# A helical minibinder against a DUF3597 domain

The binder covers a surface of short helices and connecting loops on its target, a DUF3597 domain-containing protein. This surface combines exposed backbone, a small hydrophobic patch and charged side chains of both signs.

Target sequence: MSKFSQLMGRISGKTEEAVAEDSTSPVADMDVAARLTALAGENTEELDWKRSIVDLLKLVGMDTSYGARKELALELGYLQAEIDSKGSAEMNLWLHGEVLKKLVENGATVPAELLG

Starting binder, 92 residues: DELERFARKTVEKIVKEVLRNVPGVSKSFVEKLKEKFVEKLKKDLLLLARVARRDEGMSARAYRLYRREAIDDVKDEIKEEVKKYVEKNASQ

Structure prediction before any mutation:
Amino acid sequence: MSKFSQLMGRISGKTEEAVAEDSTSPVADMDVAARLTALAGENTEELDWKRSIVDLLKLVGMDTSYGARKELALELGYLQAEIDSKGSAEMNLWLHGEVLKKLVENGATVPAELLG
Amino acid sequence: DELERFARKTVEKIVKEVLRNVPGVSKSFVEKLKEKFVEKLKKDLLLLARVARRDEGMSARAYRLYRREAIDDVKDEIKEEVKKYVEKNASQ
């Protein structure tokens, strides 16, 4: 399963088995901001998922390491040449925006102010 | 330039910490490592400063979060490069 598909399943709360069987996106018609806000309210850390891809991944229980973020960025179209020449903050800002954009492409609702 | 001084100080501290228990690395590797990551961190700090100045871009809290993440990621990248160097040079 791709890292982005895993992310969608984690946001939706569906098991990997249910995600694999359903041809419909796990986040179709989902208010993702409401879902992530609810998850943040259950968390003992103050996680800023609206601004930080690291906090978003932590919130949904995914690997937050630089290596894992690099793999996700490459999967979504970030270039190795940019990884080699630019700092990780540029990658992380791009990745956060790209993840939200991809969620909308998969049927989720995300507030326009987060889609930059 | 303040950002370059900060980036250099930060990277030099990280390199010192990472190499503390790693004897025998060449001076040229250390200097190459420092210059690479000073440039990468400087680029990030310039980016974050620009984004932080936009009305709708970034809060002070978000700026501090992204800066900490960038520094942590530089440390992780430096550790990875040192590990690769040691593995390559330990193979005889």
């Amino acid at each position: 399963m791709s890292k982005f598909s895993q992310l969608m399943g984690r946001i939706s709360g569906k098991t990997e088995e249910a995600v694999a069987e359903d041809s419909t996106s796990p986040v179709a018609d989902m208010d993702v901001a409401a879902r992530l806000t609810a998850l943040a309210g259950e968390n003992t850390e103050e996680l800023d998922w609206k601004r930080s891809i690291v906090d978003l991944l932590k919130l949904v229980g995914m690997d937050t390491s630089y290596g894992a973020r690099k793999e996700l960025a490459l999967e979504l179209g970030y270039l190795q040449a940019e990884i080699d020449s630019k700092g990780s903050a540029e990658m992380n800002l791009w990745l956060h925006g790209e993840v939200l954009k991809k969620l909308v492409e998969n049927g989720a609702t995300v507030p326009a102010e987060l889609l930059g | 330039d303040e950002l370059e001084r900060f980036a250099r100080k930060t990277v030099e501290k990280i390199v010192k910490e990472v190499l503390r228990n790693v004897p025998g690395v060449s001076k040229s590797f250390v200097e190459k490592l420092k210059e690479k990551f000073v440039e990468k961190l400087k680029k990030d700090l310039l980016l974050l400063a620009r984004v932080a100045r936009r009305d709708e871009g970034m809060s002070a809290r978000a700026y501090r979060l992204y800066r900490r993440e960038a520094i942590d990621d530089v440390k992780d990248e430096i550790k990875e490069e040192v590990k690769k160097y040691v593995e390559k040079n330990a193979s005889q």

All structures and binding effects here are computed predictions, with no experimental measurement behind them.

Binder helix 2 lies across the target's K86–G87 loop and the helix that begins at S88. Binder helix 3 runs from the target's E46–S52 region to its Y66 and R69. Each mutant carries substitutions in the parent, the best binder so far, and only an improvement replaces that parent.

## Helix 2 and the turn around target G87

K40I leaves predicted affinity about the same. Binder K40 hydrogen-bonds to the backbone of target I83 and rests against G87, whereas isoleucine only grazes G87. On helix 3, binder E77 trades its hydrogen bond to target Y66 for a salt bridge with K70, which may compensate.

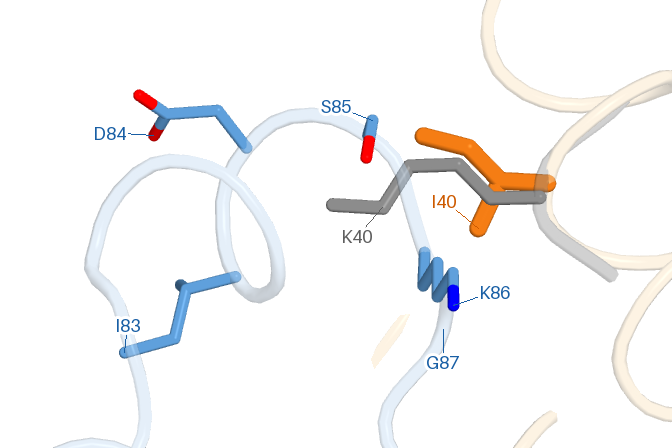
K40I beside target I83 to G87, with the old side chain gray, the new one orange and target residues blue. Here and below, any dashes link polar atoms that lie close in one sampled model; the text goes by what most predictions agree on, which may be fewer bonds.

Together, D44E, A62S and L65F cause a large predicted loss. In the parent, binder D44 hydrogen-bonds to the backbone of target S88, A89 and E90, while A62 and L65 on helix 3 touch target R51 and S52, respectively. The mutant cannot be placed reliably, and no single substitution can be blamed.

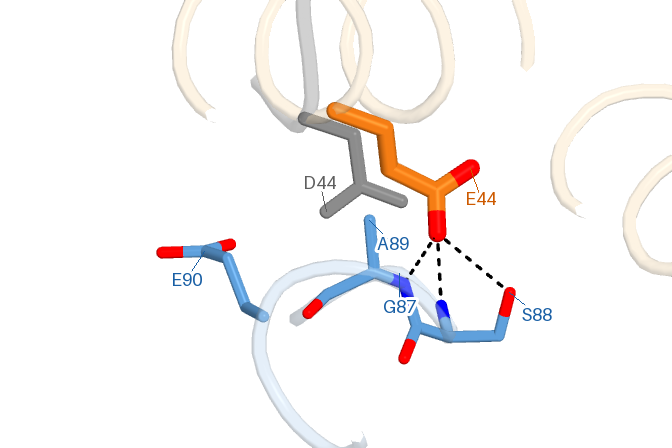
D44E with target G87, S88, A89 and E90.

Predicted binding is also far weaker with K43S, D44R and Y66D. The parent's K43 bonds to the backbone of target S85, and its Y66 lies against target R51, S52, N92 and L93. The mutant's binding mode is uncertain, though reversing the charge at binder position 44 is one plausible cause.

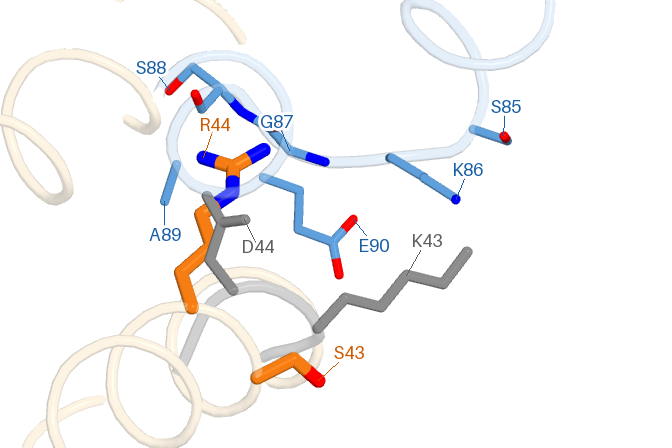
D44R and K43S along target S85 to E90.

D44Q alone makes a poorer predicted binder. Glutamine keeps the backbone bonds to target S88 and A89 but loses the one to E90, and binder K40 and K43 lose their backbone bonds too. The first turn of a helix exposes NH groups and carries a partial positive charge, so a short, negative aspartate probably fits here better than a longer, neutral amide.

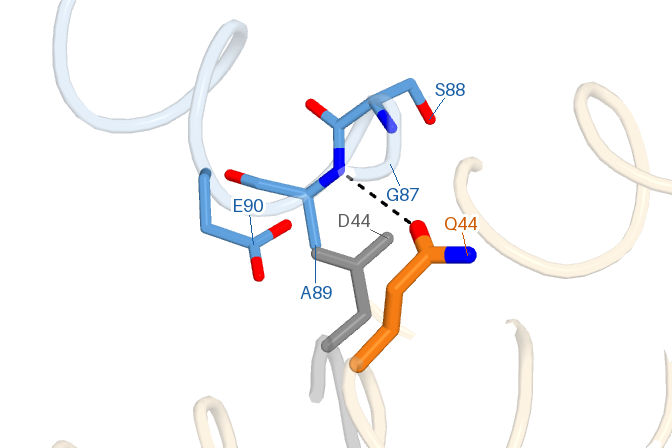
D44Q next to target G87 to E90.

## Helix 3 and the flanks of helix 2

E77K, on helix 3, brings no clear change in predicted binding. The glutamate hydrogen-bonds to target Y66, while the lysine instead reaches the backbone of target I83 and K86 and leans on D84. Binder K40 changes partners and K43 loses its bond, so gains and losses may roughly cancel.

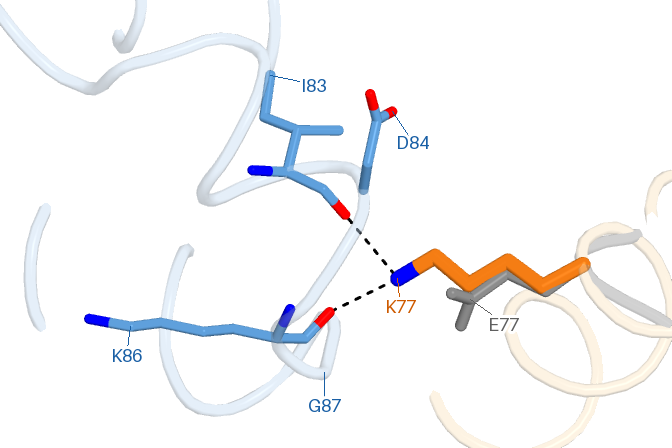
E77K with target I83, D84, K86 and G87, the old binder superimposed on the new pose.

With D73P, predicted affinity falls. Binder D73 forms a salt bridge with target R69 and hydrogen bonds to S88 and N92. Proline still touches target Y66 and S88 but supplies none of those polar interactions, and it may also strain helix 3.

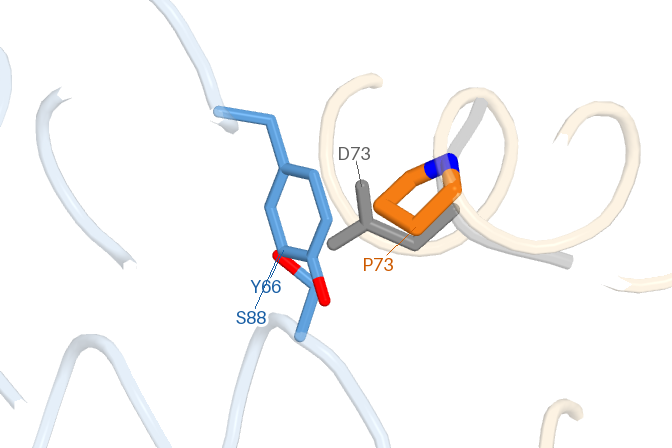
D73P with target Y66 and S88, the old binder overlaid on the new pose.

K43E is about level with the parent by the score. The lysine's bond to the backbone of target S85 disappears, and glutamate finds no lasting partner. That bond therefore seems to contribute little.

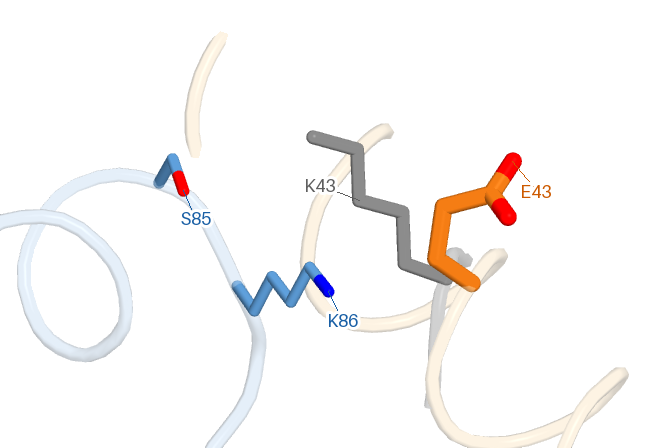
K43E near target S85 and K86.

Combining Y66L, E69S and D73H lowers predicted affinity sharply. The original residues form the middle of helix 3's binding face, with E69 bonding to target S52 and touching V54. No dependable complex emerges. Losing binder D73 is a reasonable suspect given the proline result, but its effect is not isolated.

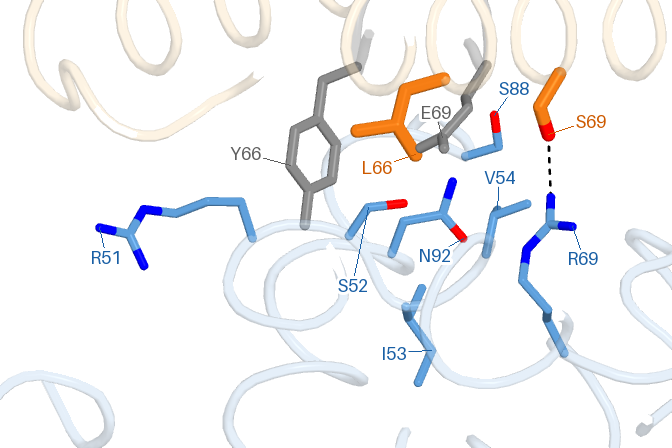
Y66L and E69S among target R51 to V54, R69, S88 and N92.

L48R, on helix 2, gives a much poorer predicted binder. Arginine touches target A89 as leucine does, and some new packing appears elsewhere, but binder K40, K43 and D44 lose backbone bonds to target I83, S85 and E90, respectively. A long, charged residue on this nonpolar spot may displace the helix, although the contacts alone do not explain so large a loss.

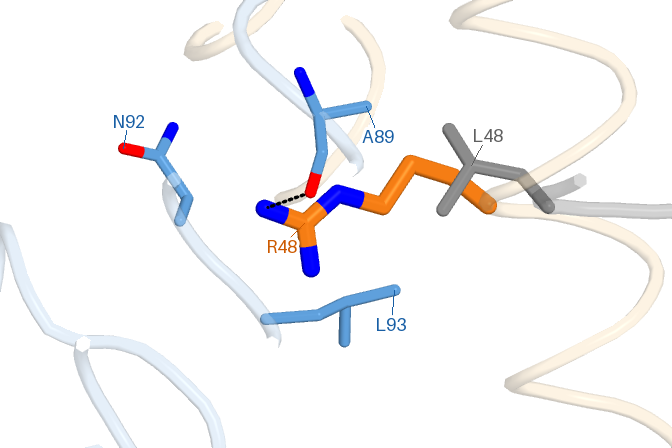
L48R facing target A89, N92 and L93.

Predicted affinity holds roughly steady with E77D. The shorter acid stays against target Y66 and exchanges the hydrogen bond to it for a salt bridge with target K70. As with lysine, position 77 appears able to find alternative partners of similar value.

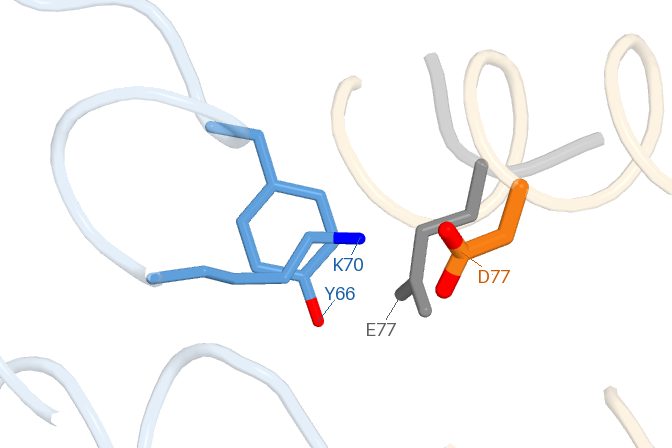
E77D beside target Y66 and K70.

## The centre, around target R69 and S88

The mutant carrying D44L, R61K and D73Y is far inferior by the score. It removes both aspartates that bond to target S88, along with the arginine that engages target E46 and D48. Its placement is unreliable, but a leucine side chain cannot accept the hydrogen bonds that binder D44 does.

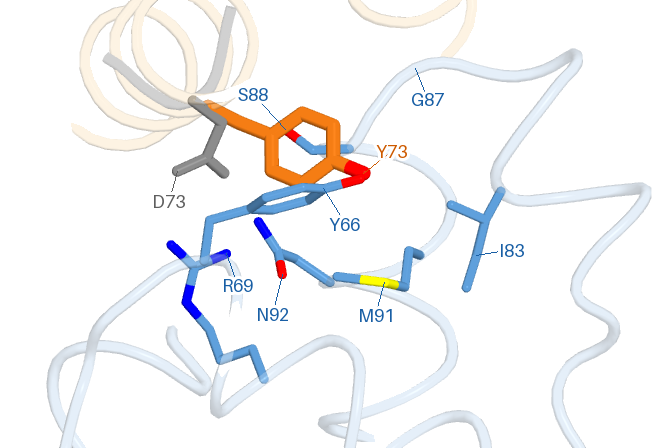
D73Y with target Y66, R69, S88, N92 and their neighbours, the mutant laid onto the parent's pose.

L48F, E69Q and D73E together produce a large predicted loss. In the parent, these positions meet target A89, V54 and R69, respectively, while the mutant has no well-defined arrangement. Keeping the charge at binder position 73 is not enough in this combination, perhaps because the longer acid or the bulkier phenylalanine fits badly.

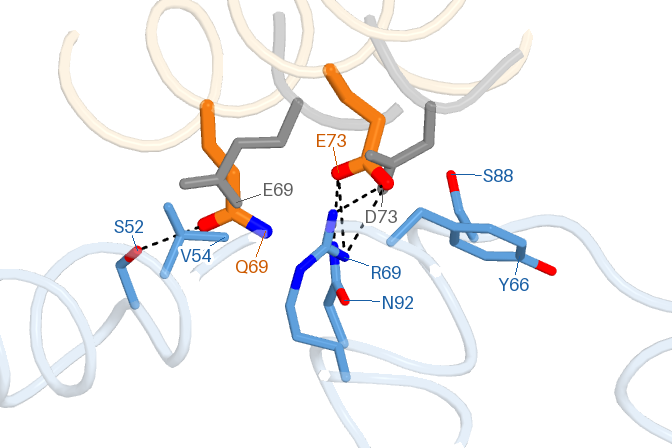
D73E and E69Q amid target S52, V54, Y66, R69, S88 and N92.

With L65Y, E69W and D73Y, predicted binding is again much weaker. Aromatic rings replace the residues facing target S52, V54 and R69. Crowding and the loss of binder D73's polar bonds are both plausible, but the modelled complex is too uncertain to distinguish them.

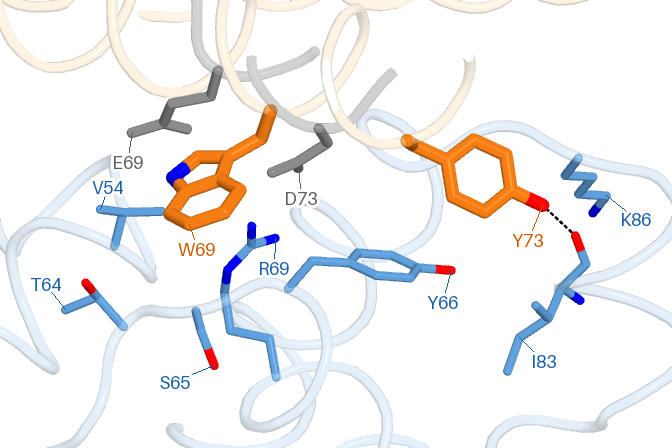
D73Y and E69W with target V54, T64 to Y66, R69, I83 and K86.

## The target's D48–D55 stretch and the outer contacts

A62L, Y66R and A70G leave predicted affinity essentially unchanged. Binder L62 and G70 make only glancing contact, while R66 replaces the tyrosine's packing and its backbone bond to target R51 with a salt bridge to target D48. Binder D55 also pairs with target R51. The tyrosine thus seems replaceable when other contacts compensate. The starting design remains the parent.

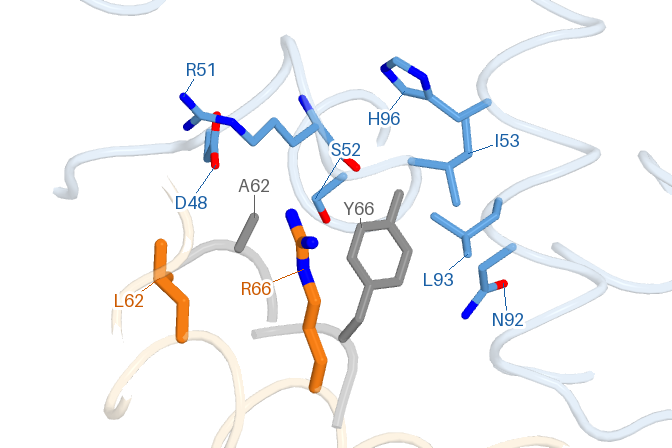
Y66R and A62L with target D48, R51 to I53, N92, L93 and H96.

E69Q on its own yields a predicted gain and becomes the new parent. Binder E69 hydrogen-bonds to target S52 but sits near the negative charge of target D55. Glutamine gives up that bond, stays against target V54 and adds contact with R69, while binder E80 gains a salt bridge to target K70. Relief of charge repulsion is a likely explanation. This substitution also appeared with L48F and D73E, which shows how a combination can conceal a useful change.

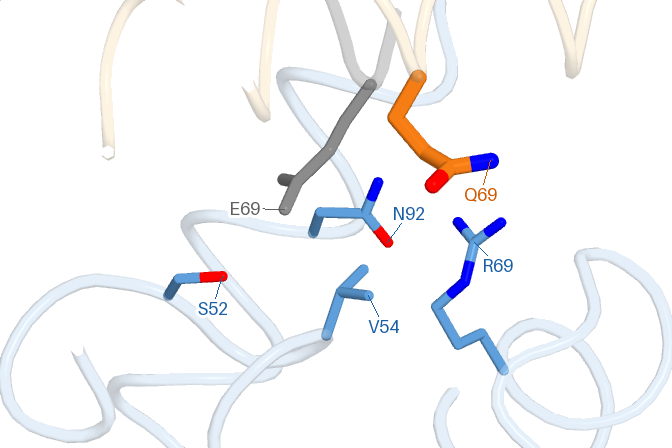
E69Q among target S52, V54, R69 and N92.

When K40I is made in this parent, predicted affinity falls. Here binder K40 bonds to the backbone of target I83 and lies against D84, K86 and G87, whereas isoleucine merely brushes the loop. Binder E77 again trades its bond to target Y66 for K70, and binder E80 loses its bridge to that lysine. The formerly neutral substitution probably costs more because this parent has more to lose.

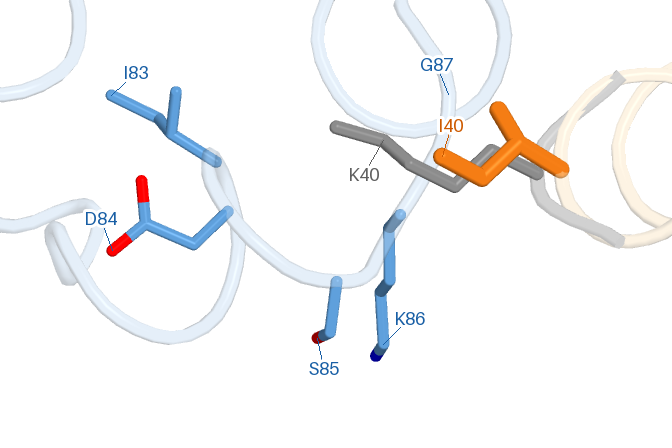
K40I in the E69Q background, beside target I83 to G87.

A62L alone makes little difference to predicted binding and is not kept. Alanine scarcely reaches target D48 and R51, while leucine settles against R51. That extra contact appears insufficient by itself.

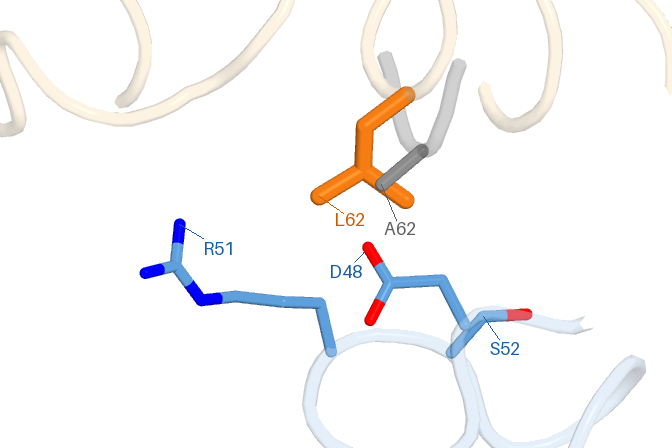
A62L near target D48, R51 and S52.

The combination of A62L, Y66M and D72E is superior by the score, and all three substitutions carry forward. Binder L62 now lies against target D48 and R51. M66 keeps contact with target S52 but gives up the tyrosine's contacts with N92, L93 and the R51 backbone. Binder K43 loses its backbone bond, and position 72 has no stable target contact before or after. Flexible methionine may help leucine settle, but the contacts do not clearly explain the gain or assign it to one substitution.

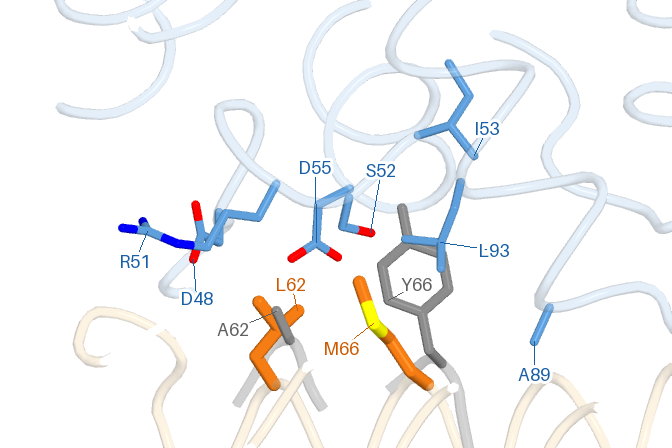
Y66M and A62L with target D48, R51 to I53, D55, A89 and L93.

Adding L65K makes predicted binding stronger, and it is kept. Leucine only skims target D55, whereas lysine forms a salt bridge with it, and binder M66 gains contact with target R51. As with E69Q, the likely lesson is that this acidic spot prefers a less negative partner.

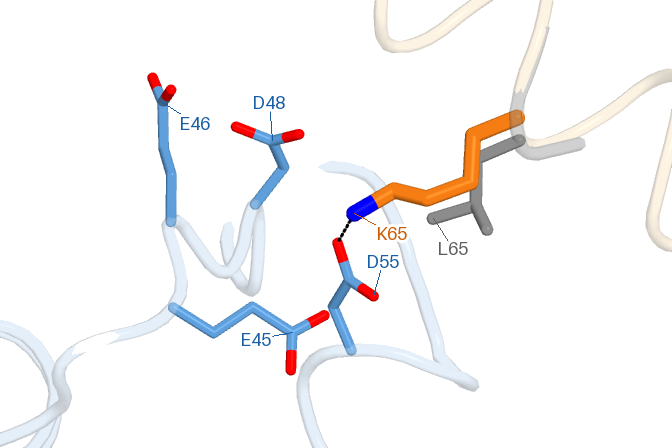
L65K facing target E45, E46, D48 and D55.

## The whole interface

The best design carries A62L, L65K, Y66M, E69Q and D72E. It is a far better predicted binder than the start, and its interface is modelled with confidence.

Final sequence: DELERFARKTVEKIVKEVLRNVPGVSKSFVEKLKEKFVEKLKKDLLLLARVARRDEGMSARLYRKMRRQAIEDVKDEIKEEVKKYVEKNASQ

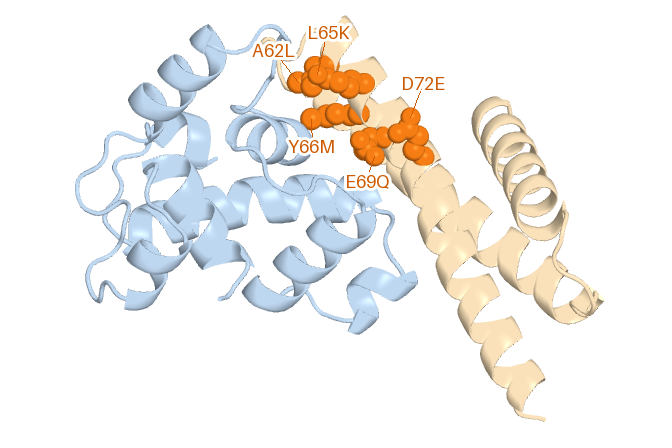
The final complex, with the target pale blue, the binder pale orange and side chains that differ from the start as orange spheres.

The predictions favor two aspartate anchors on the binder: D44 at the exposed backbone of target S88–E90, and D73 between target R69 and S88. Beside them, nonpolar binder L47 and L48 cover target L93 and A89, and binder K40 reaches along the target's I83–G87 turn.

Along helix 3, they favor matching the local charge, with lysine at 65 for target D55, neutral glutamine at 69, arginine at 61 for target E46 and glutamate at 80 for target K70. Leucine at 62 and methionine at 66, introduced together with E72, pack around target R51, which also pairs with binder D55. Binder positions 43 and 77 tolerate even charge reversal.

The predictions argue against replacing either anchor, placing arginine at 48 or keeping an acid close to target D55. Crowding the centre of helix 3 with several aromatic residues is also best avoided.